User: What surface does this nanobody cover on its target, an excisionase family DNA binding protein from Thermoactinomycetaceae?

Target: MNKKIVFTLDEAADYLMVHPQTLYKMCRNGQLPAAKVGRSWRFHRDILDSFLKGEFQNGGNQEKVYHPG

Starting nanobody: QVQLQESGGGLVQAGGSLRLSCAASGRTSGSAFLGWFRKAPGKEREFVAAIHRRVGITYYADSVKGRFAFSRDNAKNTVYLQMNSLKPEDTAVYYCVAMSLLAYLSRRAEDVDYWGQGTQVTVSS

The predicted pose of the binder on its target:
């Protein structure tokens, strides 16, 4: 059975188990990539999963930013 | 408020294994993750591992990666941490935690929403 691939803000918030307001702020602050279609945000599931795995912290995986390891 | 009940701690020889369990009860509003922190004597509490409660994606601290693994039972209200190849430096009180997404991202003890009572793991050499 195919899983949902593209999410609205509310659907992504439910998927991540966060309040929609929190997710909205993260999108506005650039912490989570998303496409804006008109007045609506759209999220690809791969991006949400990558975010949970810490792969966006890859930008932030600068070994804890301080690089002291 | 979430209630977290740990079990499975004990005394084991180096190289041995233990399995910790954590049963979560109550409502978990705002807590997307279950996970573990540990407090060793003379050290700060440190992040060990977390699992997203819905998606099941896991993350492990480097010091335990490859040796510790999550599993869940069918009820999905209980998570297990399988701890293999245990070392004396793994000796600590292990706390089950419930975390928001933001607490998970920070991995700092002071951002954790809910703490269990802790279970002692002692690894003898």
């Amino acid at each position: 059975m195919n899983k949902k691939i593209v999410f609205t803000l509310d659907e992504a918030a439910d998927y991540l188990m966060v309040h929609p307001q929190t997710l909205y702020k993260m999108c506005r602050n650039g912490q989570l990539p998303a496409a804006k279609v008109g007045r609506s945000w759209r999220f690809h599931r791969d991006i949400l999963d990558s975010f949970l795995k810490g792969e966006f912290q890859n930008g932030g995986n600068q070994e804890k930013v301080y690089h002291p390891g | 408020q979430v209630q977290l009940q740990e079990s499975g701690g004990g005394l084991v020889q180096a190289g041995g294994s233990l399995r910790l369990s954590c049963a979560a009860s109550g409502r978990t509003s705002g807590s997307a993750f279950l996970g573990w922190f540990r407090k060793a004597p003379g050290k700060e509490r440190e992040f060990v591992a977390a699992i997203h409660r819905r998606v099941g994606i896991t993350y492990y601290a480097d010091s335990v990666k490859g040796r510790f693994a999550f599993s869940r039972d069918n009820a999905k209200n209980t998570v297990y941490l399988q701890m293999n190849s245990l070392k004396p430096e793994d000796t600590a009180v292990y706390y089950c935690v419930a975390m928001s997404l933001l607490a998970y991202l920070s991995r700092r003890a002071e951002d954790v929403d809910y703490w269990g009572q802790g279970t002692q793991v002692t690894v003898s050499s």

Advisor: It covers a largely hydrophobic patch formed by the target's helices around Leu16, Met26 and Leu52 and the loop holding Met17 and Val18. All structures and outcomes here are computed, not measured. Numbering is sequential along each chain, and each round is compared with the reference, the best design so far.

User: True or false: L101N strengthens predicted binding.

Advisor: False; it gets much weaker. Leu101 in CDR3 rests against the target's Val18, Met26 and Phe51. Polar asparagine probably suits that greasy cluster poorly, and the complex cannot be modelled reliably.

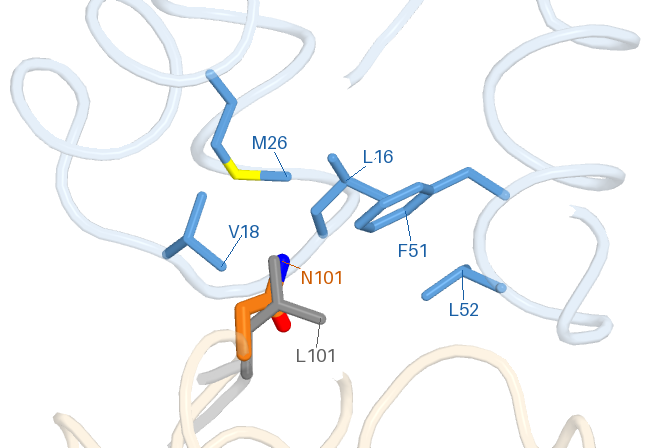
L101N near target Val18, Met26 and Phe51, with the old side chain gray, the new one orange and target residues blue. The close-ups each come from a single predicted structure, whose polar contacts are dashed; the text follows the consensus of the predictions, so the two can differ.

User: What is the net effect of I57N?

Advisor: A large predicted loss. Ile57 in CDR2 lies against the target's Asp49, Leu52 and Lys53. Asparagine leaves the pose uncertain, suggesting that nonpolar contact matters here despite the charged neighbors.

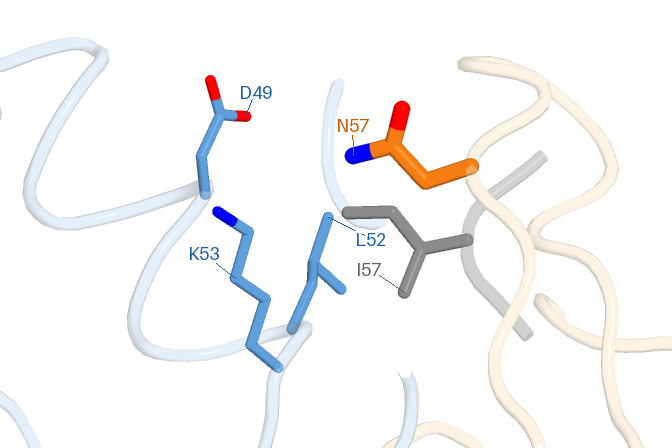
I57N beside target Asp49, Leu52 and Lys53.

User: Is R54V predicted to bind better?

Advisor: No, far worse. Arg54 in CDR2 forms a salt bridge with the target's Asp14, hydrogen-bonds to its backbone and touches Met17. Valine lacks both the charge and the reach, which may explain why no clear pose emerges.

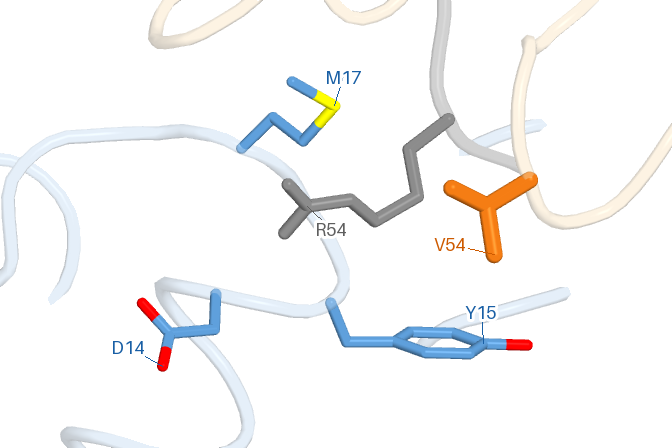
R54V with target Asp14, Tyr15 and Met17.

User: True or false: L101T improves predicted binding.

Advisor: False; it weakens, and the placement is unreliable. Threonine is shorter and more polar than leucine, so it probably cannot fill the space among the target's Val18, Met26 and Phe51.

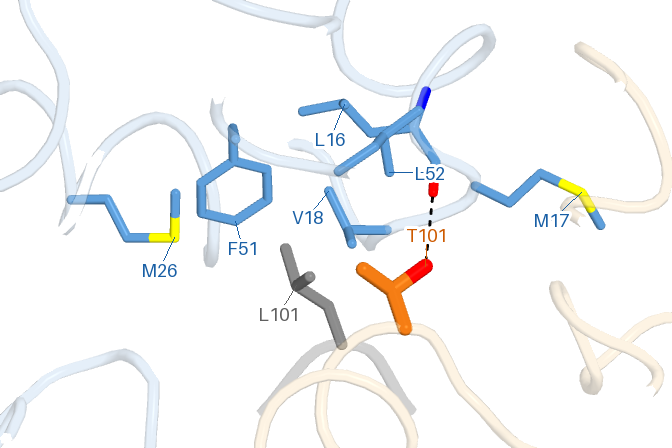
L101T among target Val18, Met26 and Phe51.

User: What does Y59K do overall?

Advisor: It has no net predicted effect. Tyr59 in CDR2 only grazes the target's Lys53, and lysine brushes Leu52, Lys53 and Gly54, so the position seems peripheral. The binder's Leu102 also loses contact with target Thr22, at no evident cost.

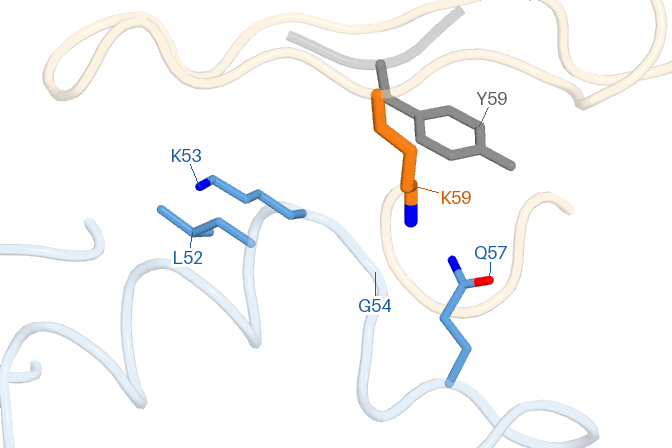
Y59K near target Leu52, Lys53 and Gly54.

User: Is L101K+R107N expected to bind better?

Advisor: No, worse, with no dependable pose. Lysine brings a charge to Leu101's hydrophobic site, while Arg107 in CDR3 only skims the target's Gln57. The earlier rounds make position 101 the likelier cause, but the two mutations are not separated.

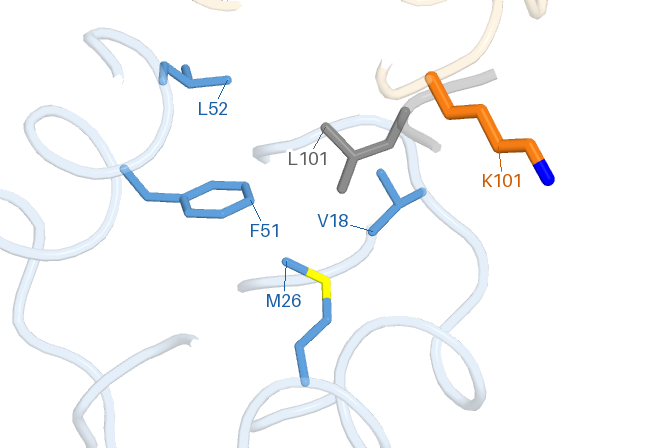
L101K facing target Val18, Met26 and Phe51.

User: True or false: L102S strengthens predicted binding.

Advisor: False; it is essentially unchanged. Leu102 in CDR3 leans on the target's Thr22, whereas serine makes no lasting contact. That packing appears dispensable.

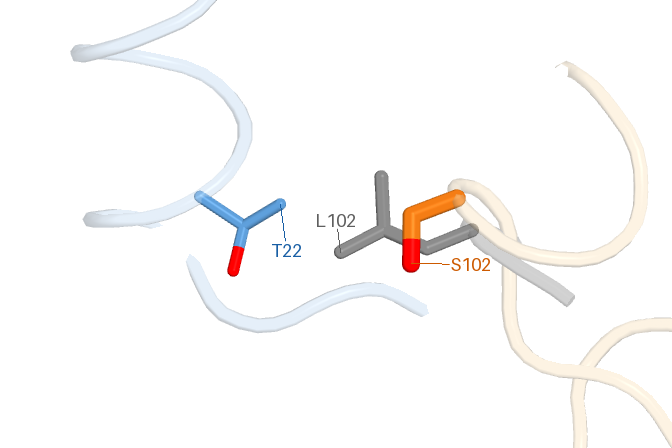
L102S beside target Thr22.

User: What is the net effect of R54Y?

Advisor: A large predicted loss, with the binding mode unresolved. Tyrosine is long and can hydrogen-bond but, like valine, cannot form a salt bridge with target Asp14. Arginine's charge therefore seems important.

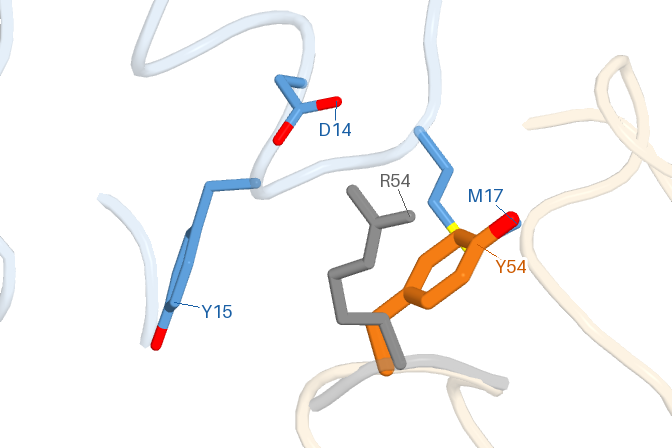
R54Y laid onto the earlier design's pose, near target Asp14, Tyr15 and Met17.

User: Is Y104D predicted to be the better binder?

Advisor: No, it is worse. Tyr104 in CDR3 hydrogen-bonds to the backbone of target Leu52. Aspartate, short and negatively charged, probably cannot stand in for it, and the pose becomes doubtful.

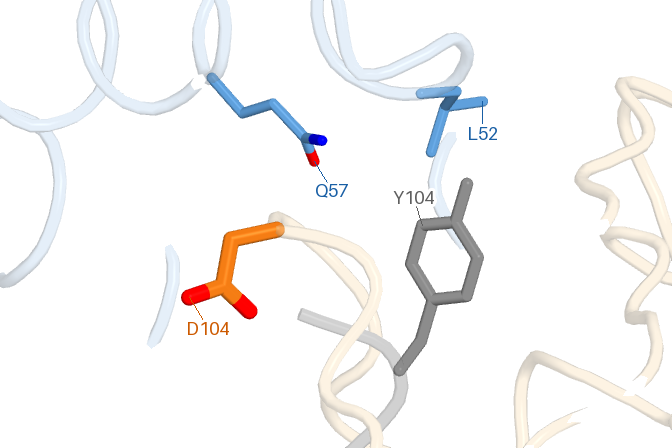
Y104D laid onto the earlier design's pose, near target Leu52 and Gln57.

User: True or false: Y59F+Y104V improves predicted binding.

Advisor: False; it gets far weaker, with no trustworthy pose. Both tyrosine hydroxyls go, and position 104 also loses its ring. Since position 59 tolerates lysine, losing Tyr104's bond to target Leu52 is the likelier cause, though neither mutation is tested alone.

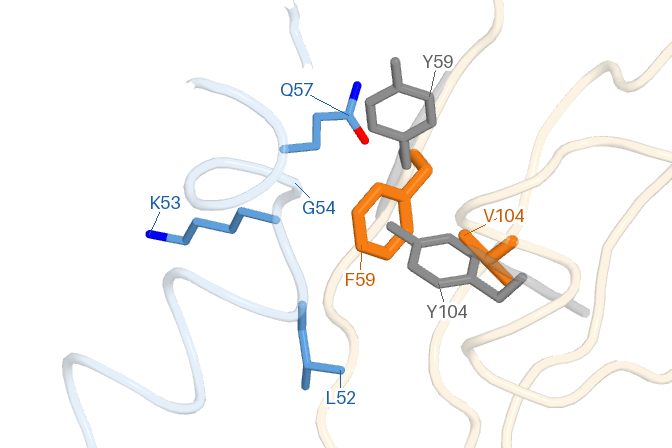
Y59F+Y104V laid onto the earlier design's pose, near target Leu52, Lys53, Gly54 and Gln57.

User: What is the net effect of A32G?

Advisor: A predicted loss. Ala32 in CDR1 sets its methyl group against the target's Met17. Glycine removes that group and may loosen the loop, and the placement becomes uncertain.

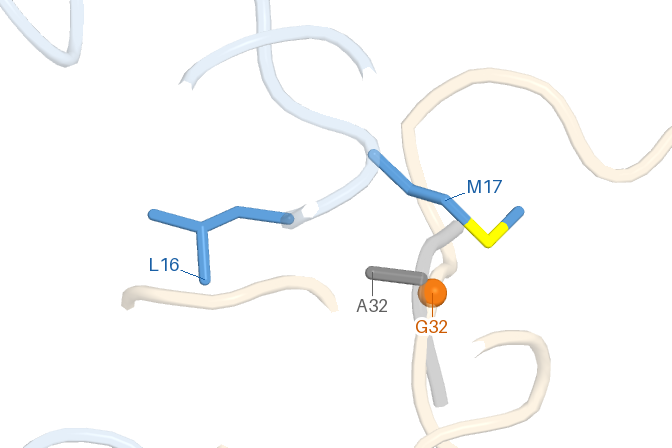
A32G beside target Leu16 and Met17.

User: Is S31I predicted to bind better?

Advisor: Yes, and it becomes the reference. At this CDR1 position, serine and isoleucine both only graze the target's Met17, so direct contact does not explain the gain. The binder's Leu101 now also reaches target Leu16, hinting at an indirect effect.

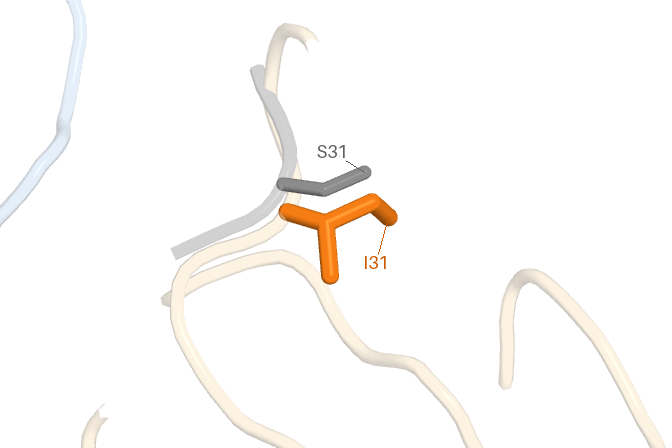
S31I, with no target residue close enough to be drawn.

User: True or false: I31M+I57V strengthens predicted binding.

Advisor: False; it weakens, so the reference stays. The binder's Met31 skims target Met17 as isoleucine does. Its shorter Val57 keeps target Leu52 and Lys53 but loses Asp49. That could explain the drop, although either mutation may contribute.

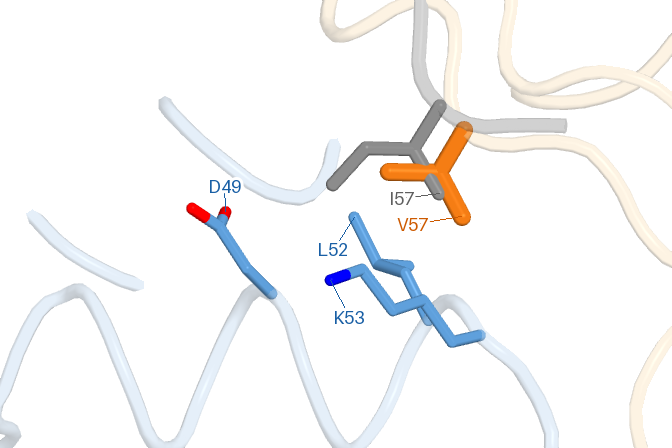
I57V beside target Asp49, Leu52 and Lys53.

User: What does V55P do overall?

Advisor: It causes a large predicted loss. Val55 in CDR2 sits against the target's Tyr15 and Leu52. Proline restricts the backbone and removes its amide hydrogen, possibly distorting the loop, and no convincing pose remains.

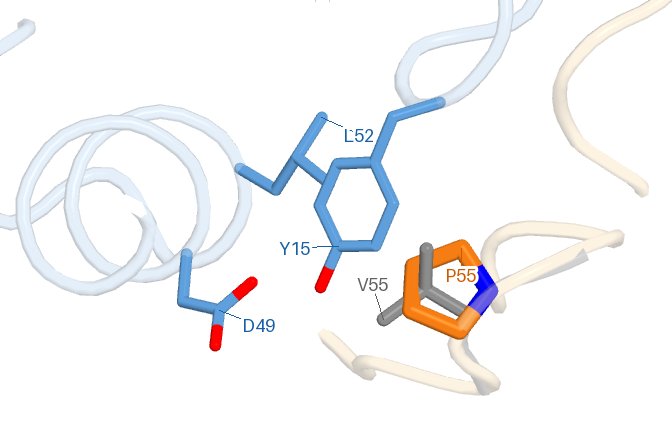
V55P near target Tyr15, Asp49 and Leu52.

User: Is L102V+R107K expected to bind better?

Advisor: Yes, and both mutations join Ile31 in the reference. In the preceding reference, Leu102 rests on target Thr22 and Met26, which valine only brushes. Arg107 grazes target Gly54, while lysine holds no stable contact. These thinner contacts do not explain the gain, and neither mutation can be credited alone.

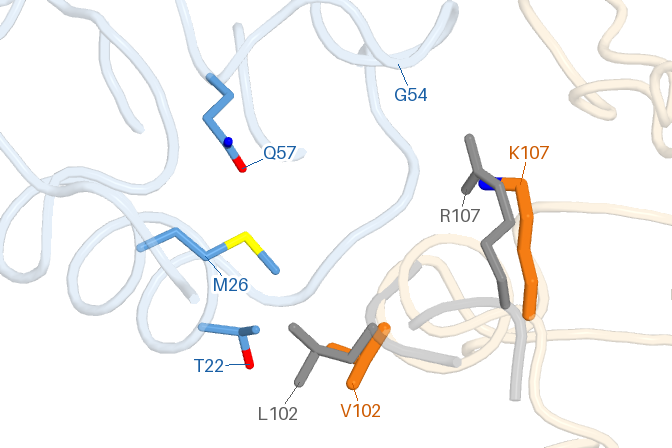
L102V+R107K with target Thr22, Met26, Gly54 and Gln57.

User: True or false: V55T improves predicted binding.

Advisor: True, and it is carried forward. Threonine has valine's branched shape and keeps the contacts with target Tyr15 and Leu52. The binder's Arg54 now also packs against target Asp14 and Tyr15, and its Lys107 hydrogen-bonds to target Gln57. The gain may come from these adjustments.

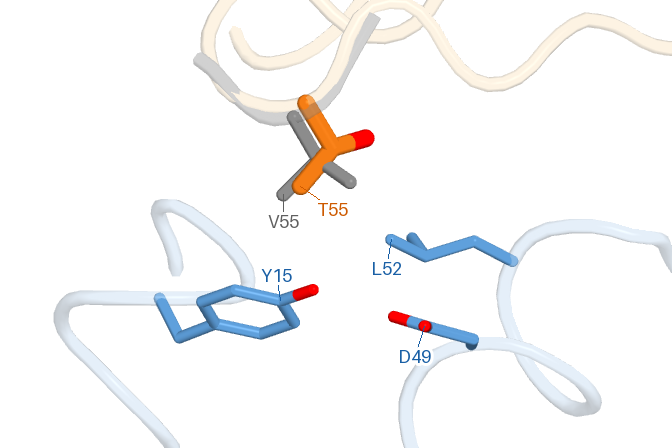
V55T near target Tyr15, Asp49 and Leu52.

User: Which design is best overall?

Advisor: The one carrying S31I+V55T+L102V+R107K. It is predicted to bind far better than the starting nanobody, with moderate confidence in the modelled interface.

Final nanobody: QVQLQESGGGLVQAGGSLRLSCAASGRTSGIAFLGWFRKAPGKEREFVAAIHRRTGITYYADSVKGRFAFSRDNAKNTVYLQMNSLKPEDTAVYYCVAMSLVAYLSKRAEDVDYWGQGTQVTVSS

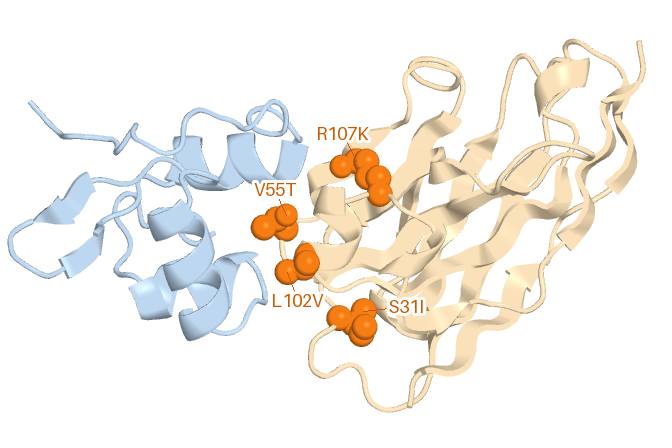
The whole final complex, with the target pale blue, the binder pale orange and side chains that differ from the start as orange spheres.

User: What does this target want from a binder?

Advisor: The predictions favor hydrophobic packing backed by a few polar anchors. The binder's Leu101 fits the target's Val18, Met26 and Phe51, its Ile57 covers Asp49, Leu52 and Lys53, and its Ala32 meets Met17. Its Arg54 supplies a positive charge for target Asp14, and its Tyr104 bonds to the Leu52 backbone. The binder's His52 and Leu105 also keep their contacts, but are untested.

Binder position 55 favors a small branched side chain, threonine over valine. At the edges, Ile31 and the Val102 and Lys107 pair are favored for less clear reasons, and positions 59 and 102 tolerate some change. The predictions argue against polar or charged residues at 101, asparagine at 57, uncharged replacements at 54, short side chains at 104, glycine at 32 and proline at 55.